Designing a minibinder against an Enterococcus pyridoxamine 5'-phosphate oxidase domain protein

The target is an Enterococcus protein containing a putative pyridoxamine 5'-phosphate oxidase domain. The site brings together its N-terminal helix, several strands, a short loop and its C-terminal tail. All structures and binding effects described here are computed, and none has been measured.

Target sequence, which may cover just one domain: MEIHERIVRLLNSSTVFLISTIDQRDFPTVITVSEPLWREGLLRLQFYLDSNGETVKNIHCNPNGSVCCYEEIEHESLLLKGKFTIEQIESPEAIEPKLSAYQKELNHQKPVLVNFETWTARIHMDKKTKDIIV

Starting minibinder, 67 residues: NQEREEAREQIEELAEYIEKLIEELKEKGESEEDSKLGEEVRDNRSWLLRLMRRHGISPSKYIGLFQ

Predicted starting complex, target first:
Amino acid sequence: MEIHERIVRLLNSSTVFLISTIDQRDFPTVITVSEPLWREGLLRLQFYLDSNGETVKNIHCNPNGSVCCYEEIEHESLLLKGKFTIEQIESPEAIEPKLSAYQKELNHQKPVLVNFETWTARIHMDKKTKDIIV
Amino acid sequence: NQEREEAREQIEELAEYIEKLIEELKEKGESEEDSKLGEEVRDNRSWLLRLMRRHGISPSKYIGLFQ
């Protein structure tokens, strides 16, 4: 199967993404999040998070991080390294139609949009690892 | 240099994938604006443009993919 098709399938089929940030003690921190509200291929992804959480605090101090999704049956994974930025929600009414039922039930106290810009990409498939130029 | 040559190879592969997606749109009779497959075409065009810009590669060979 063509590598770009596998990347697109993996991104489209993933309902859980892993977000990695660096905390104030320089520990890697990983959380699970819902799929992006929108994305531009693998280049830019937008996530729905609570600004009271540790991840947003980490991003304020260090925007570097990663995004990972994986498929356990075929053992495929995509690792994106890049930078996060925080975007305030100007119009909650404009965001609500974009939320899944699960995302609406999260009831974030201080919801924000977390944007990710990919700098490097790496895929694991067919028991091999390949760097993808971005 | 070697980095530019790797970029050219991946650009060719991505361009071939975009061609495949465009042909798939035609076979299904779907429009680019109103389908998930059309969204994939647009997203991969953006990636192709980014690669060409970042590595100083002319888009002239691939103009047909953006029509």

Two binder helices face the site. On helix 1, Gln10 meets the target's tail, while Leu14 and Tyr17 lie against the target's N-terminal helix. On helix 2, Asp43 and Ser46 sit by target Glu40, Trp47 reaches between target His4 and Leu43, and Arg50 forms a salt bridge with target Glu117. Further along, binder Leu51, Arg54 and His55 gather around the target's last residues, Ile133 and Val134. Each mutant carries one swap in the binder and is compared with the working design, meaning the best design up to that point.

Tyr17Asn, on helix 1, ranks far lower than the starting design. The tyrosine rests against target Glu2, His4 and Glu5, whereas the asparagine mutant cannot be placed on the target with confidence. A short, polar amide probably cannot cover the stretch of helix that the ring does. Tyr17 stays.

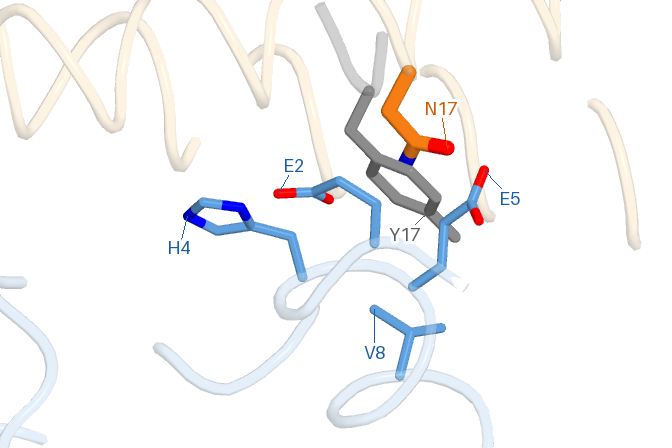
Tyr17Asn beside target Glu2, His4, Glu5 and Val8, with the old side chain in gray, the new one in orange and target residues in blue. In every panel, a dashed line is a polar contact in that particular model; the text follows the consensus of the predictions, so the two can differ.

With Leu14Ser, also on helix 1, predicted affinity decreases sharply. Leucine packs against target His4, and with serine there is no reliable model of the complex. Serine is much smaller and more polar, so it likely removes a nonpolar surface that fits the histidine ring. The swap is dropped.

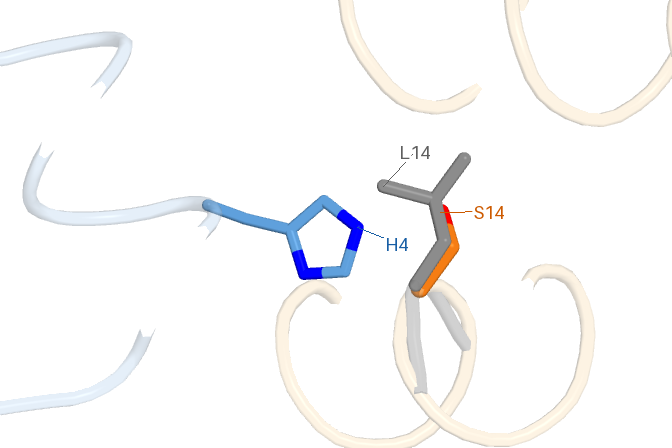
Leu14Ser next to target His4, with the mutant laid onto the earlier design's pose.

Glu40Ile, on helix 2, scores above the starting design. The binder's glutamate touches target Val8 and hydrogen bonds to target Asn12. Isoleucine gives up that bond and keeps the Val8 contact, while binder Trp47 gains packing against target Ile7. A branched hydrocarbon is a natural partner for valine, and that match appears to be worth more than the polar bond. This mutant becomes the working design.

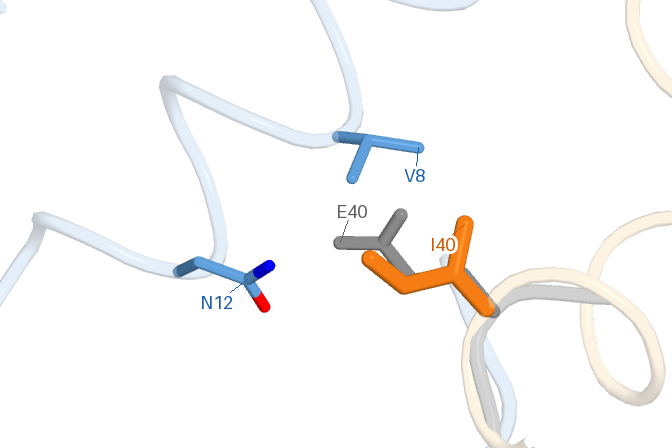
Glu40Ile on the binder, with target Val8 and Asn12.

The modelled interface deteriorates badly with Asp43Leu, on helix 2. The aspartate lies against target Glu40 and Gly41 and hydrogen bonds to the Gly41 backbone. The leucine mutant has no dependable bound position. Leucine cannot make that bond, and it may leave a polar backbone group covered but without a partner. Asp43 is retained.

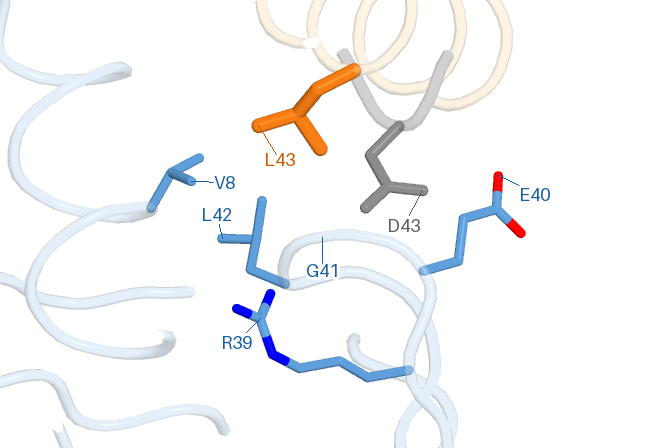
Asp43Leu among target Val8, Arg39, Glu40, Gly41 and Leu42.

Trp47Leu, on helix 2, ranks about level with the working design. Tryptophan contacts target His4, Ile7, Leu42, Leu43 and Ile132 and hydrogen bonds to the backbone of Ile133. Leucine only grazes His4, Leu42, Leu43 and Val134. Other contacts shift too: binder Gln10 loses its bond and packing with target Ile133, and binder Glu3 comes to rest on that residue. Binder Tyr17 trades packing on target Glu5 for a hydrogen bond, and binder Glu39 gains a bond to target Asn12. These new contacts may offset the losses, but with no net gain Trp47 stays.

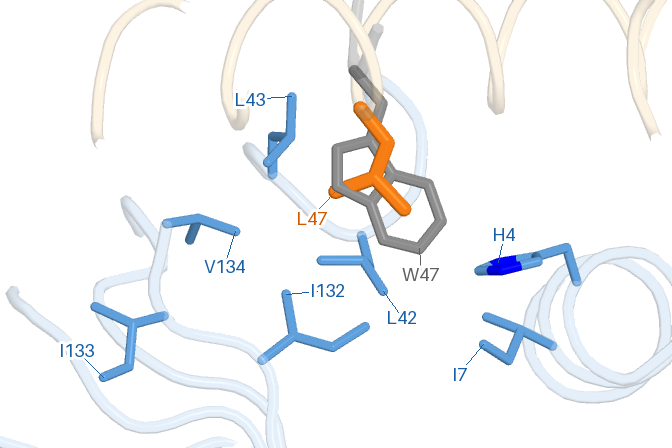
Trp47Leu surrounded by target His4, Ile7, Leu42, Leu43, Ile132, Ile133 and Val134.

Tyr17His is expected to reduce affinity greatly. In place of the tyrosine's contacts with target Glu2, His4 and Glu5, the prediction offers no trustworthy arrangement. Histidine is aromatic, but its ring is smaller and more polar. Taken with the asparagine result, this suggests that the position needs a broad, largely nonpolar face. The working design is unchanged.

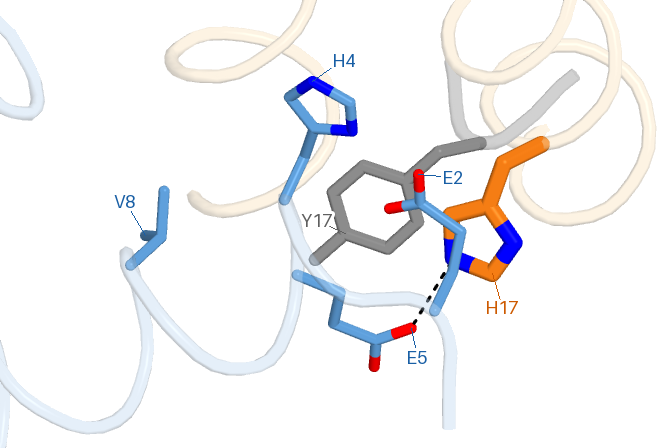
Tyr17His with target Glu2, His4, Glu5 and Val8.

With Tyr17Phe, predicted affinity increases. Phenylalanine keeps the contacts with target His4 and Glu5, loses the one with Glu2 and picks up Val8, which binder Ile40 also touches. The hydroxyl thus seems dispensable, and without it the six-membered ring may settle more easily toward the nonpolar part of the target helix. Phe17 is carried forward alongside Ile40.

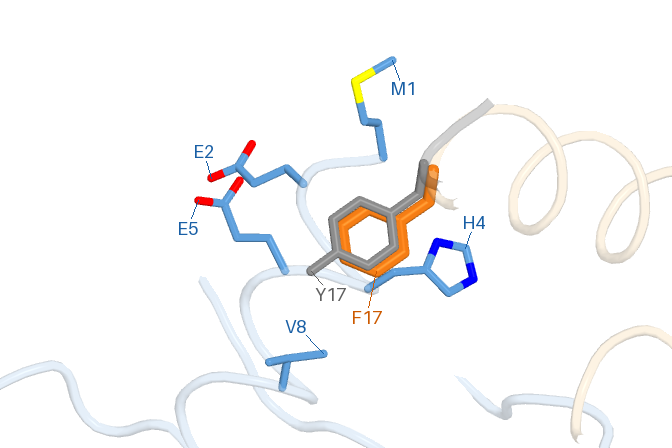
Tyr17Phe with target Met1, Glu2, His4, Glu5 and Val8.

Leu14Phe scores far below the working design. Leucine sits against target His4, while the phenylalanine mutant yields no convincing complex. Hydrophobicity alone is evidently not enough here. Binder Phe17 and Trp47 already crowd around His4, and there may be no room for another rigid ring. Leu14 is kept.

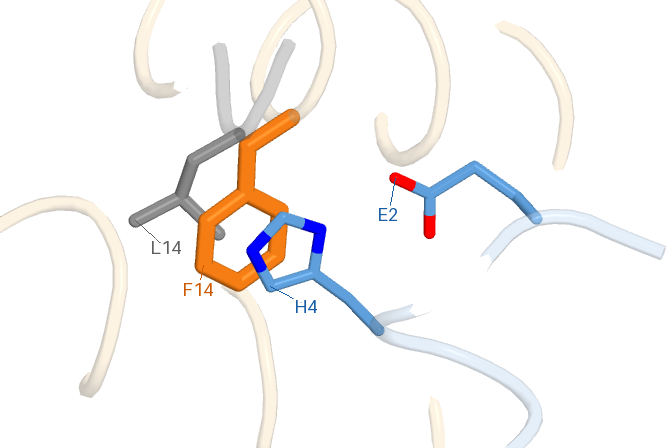
Leu14Phe near target Glu2 and His4.

Ile40Trp ranks far lower than the working design. Isoleucine makes a compact contact with target Val8, but with tryptophan the binder's placement becomes uncertain. Since both glutamate and isoleucine can be accommodated, the likely problem is bulk, with the indole holding helix 2 away from the target helix. Ile40 remains.

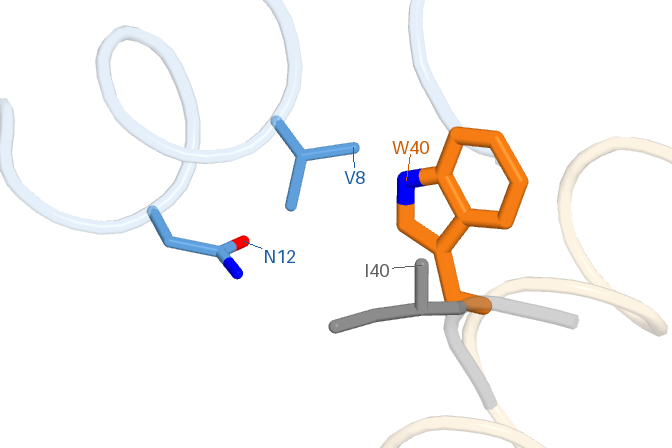
Ile40Trp by target Val8 and Asn12, with the mutant superimposed on the earlier design's pose.

The modelled interface improves with Leu51Ile, on helix 2. Both side chains pack against target Ile133 and Val134, so the contacts do not explain the gain. Isoleucine has the same size as leucine but branches closer to the backbone, which might suit the shape of this nonpolar tail. Ile51 joins the working design.

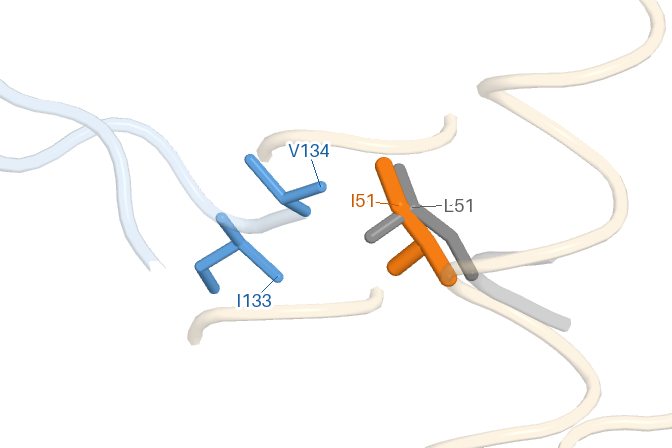
Leu51Ile against target Ile133 and Val134.

Glu39Lys, on helix 2, leaves predicted affinity essentially unchanged. The binder's glutamate only brushes target Arg39, and lysine hydrogen bonds to the backbone of that arginine. Neither the reversed charge nor the new bond shows up as a net effect, perhaps because the position lies at the rim, where water competes for polar groups. The swap is not kept.

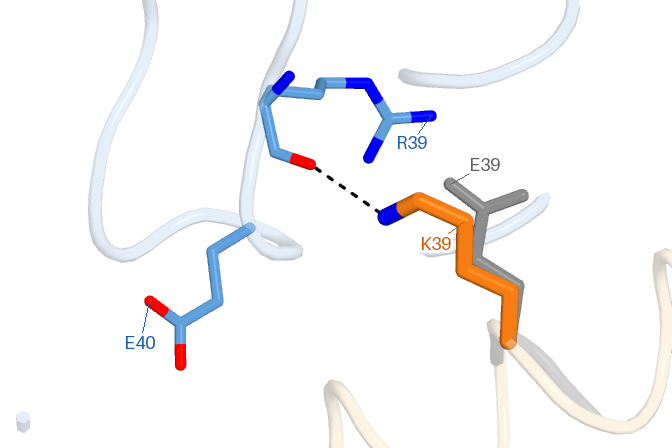
Glu39Lys on the binder, beside target Arg39 and Glu40.

With Trp47Phe, predicted affinity decreases steeply. Tryptophan spans target His4, Ile7, Leu42, Leu43 and Ile132, and the phenylalanine mutant finds no well-defined way to dock. Phenylalanine is smaller and lacks the indole NH that can bond to the target's Ile133 backbone. That cannot be the whole explanation, because leucine shares both shortcomings and is tolerated in an earlier working design. Possibly a rigid phenyl ring can neither replace the indole nor allow the rearrangement seen with leucine. Trp47 stays.

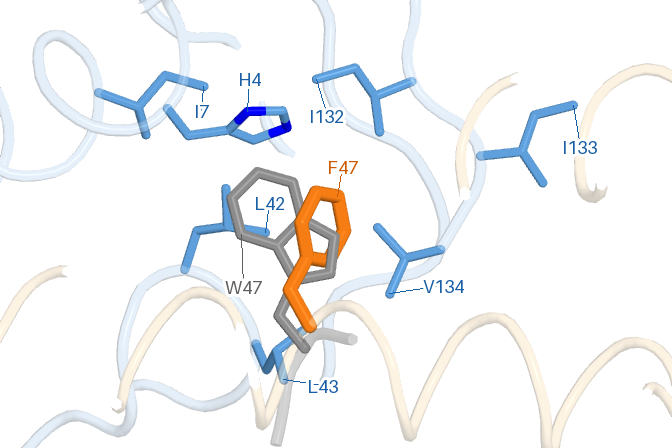
Trp47Phe amid target His4, Ile7, Leu42, Leu43, Ile132, Ile133 and Val134.

Leu14His ranks far below the working design. The leucine's packing on target His4 gives way to a complex that cannot be modelled reliably. Histidine is polar like serine and flat like phenylalanine, and together these results point to a need for a medium-sized aliphatic side chain. The binder keeps Leu14.

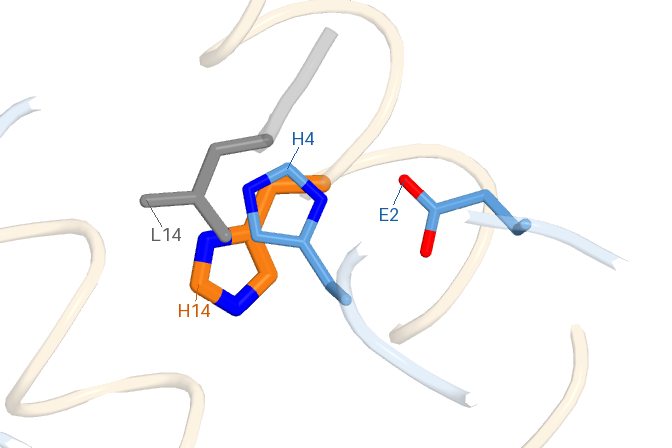
Leu14His near target Glu2 and His4.

Gln10Phe, on helix 1, is expected to reduce affinity by a wide margin. Glutamine lies against target Ile133 and hydrogen bonds to its backbone, and no credible binding mode emerges for the mutant. Although the tail's side chains are nonpolar here, its backbone still offers polar groups. A phenyl ring cannot pair with them and may also be too bulky. The swap is discarded.

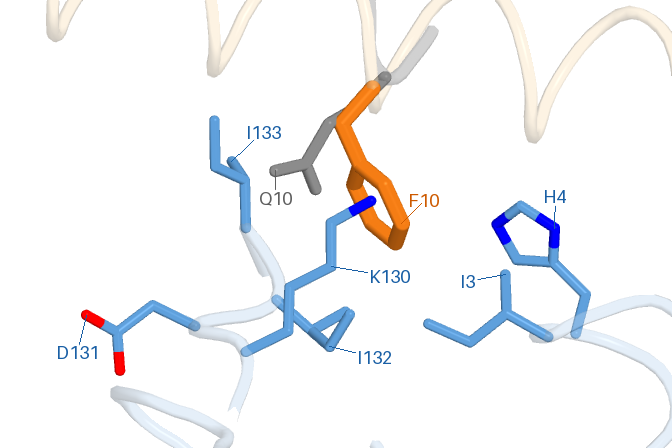
Gln10Phe laid onto the earlier design's pose, with target Ile3, His4, Lys130, Asp131, Ile132 and Ile133.

His55Tyr, on helix 2, ranks higher than the working design. Both rings rest on target Ile133. The only new feature elsewhere is that binder Glu13 comes close to target Glu2, a pairing of like charges that would not be expected to help. The contacts therefore leave the gain unexplained, though the larger ring may cover the isoleucine more fully. Tyr55 is carried forward.

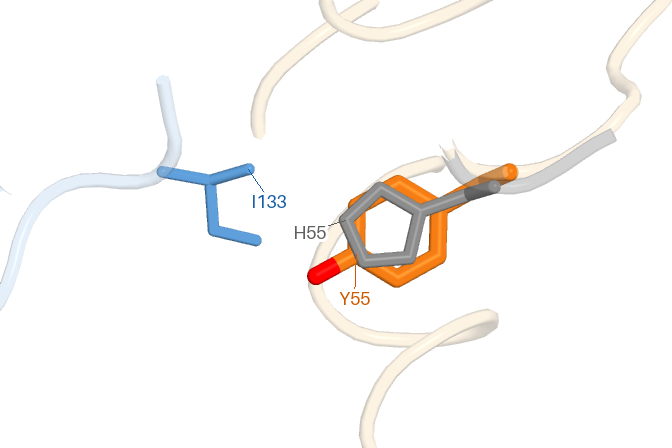
His55Tyr next to target Ile133.

The modelled interface deteriorates severely with Asp34Thr, in the loop between the two binder helices. The aspartate has no lasting contact with the target, yet the mutant cannot be docked with any certainty, so direct contacts give no explanation. Aspartate often stabilizes turns and the starts of helices, and the swap may disturb how the helices are held together. Asp34 is retained.

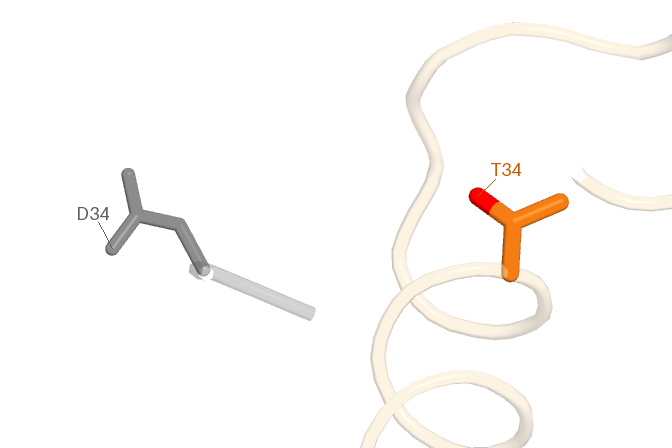
Asp34Thr superimposed on the earlier design's pose, with no target residue close enough to be drawn.

Glu16Ala, on helix 1, scores about the same as the working design. Neither residue makes a persistent contact with the target. Both are comfortable in a helix, so the swap probably leaves the fold and the binding surface as they are. It is not adopted.

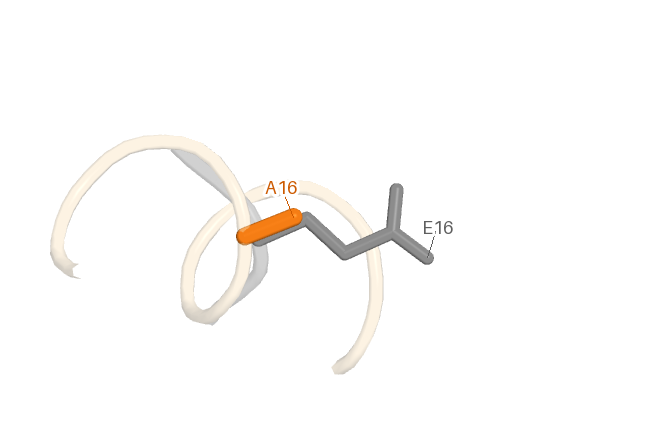
Glu16Ala, with no target residue near enough to appear.

Trp47Asn ranks far lower than the working design. Tryptophan fills the space among target His4, Ile7, Leu42, Leu43 and Ile132 and bonds to the Ile133 backbone, while the asparagine mutant has no reliable placement. Asparagine can also donate a hydrogen bond, but it is probably too short and too polar for these mostly hydrophobic surroundings. Trp47 stays.

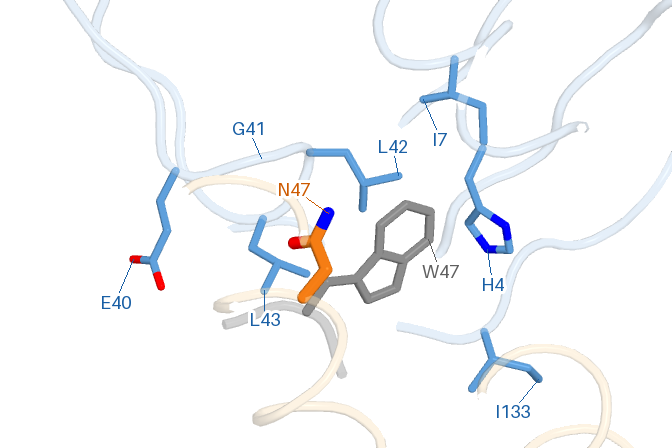
Trp47Asn with target His4, Ile7, Glu40, Gly41, Leu42, Leu43 and Ile133.

The best design overall combines Tyr17Phe, Glu40Ile, Leu51Ile and His55Tyr. It ranks far higher than the starting design, and its interface is predicted with confidence.

Final sequence: NQEREEAREQIEELAEFIEKLIEELKEKGESEEDSKLGEIVRDNRSWLLRIMRRYGISPSKYIGLFQ

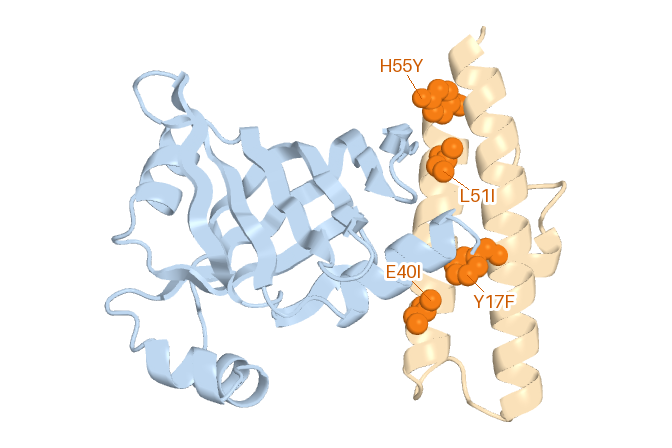
The whole final complex, with the target in pale blue, the binder in pale orange and the side chains that differ from the start as orange spheres.

Against this target, the predictions favor nonpolar side chains of well-matched size on the N-terminal helix and the C-terminal tail. Around target His4 and Val8, that means leucine at binder position 14, phenylalanine at 17 and isoleucine at 40. Over target Ile133, it means isoleucine at 51 and tyrosine at 55. Binder Trp47 links the two regions, and of its replacements only leucine holds level, with a rearranged set of contacts.

The predictions also favor polar side chains where the target presents its backbone, with binder Gln10 bonding to Ile133 and binder Asp43 to Gly41. Binder Ser46, Arg50 and Arg54 add polar links to target Glu40, Glu117 and the Val134 backbone respectively, although no swap tests them. The swaps tried at binder positions 16 and 39 make little difference. The changes the models argue against are smaller polar residues at 17, serine or rings at 14, a side chain as bulky as tryptophan at 40, phenylalanine or asparagine at 47, hydrophobic replacements for the backbone partners at 10 and 43, and threonine in place of the loop's Asp34.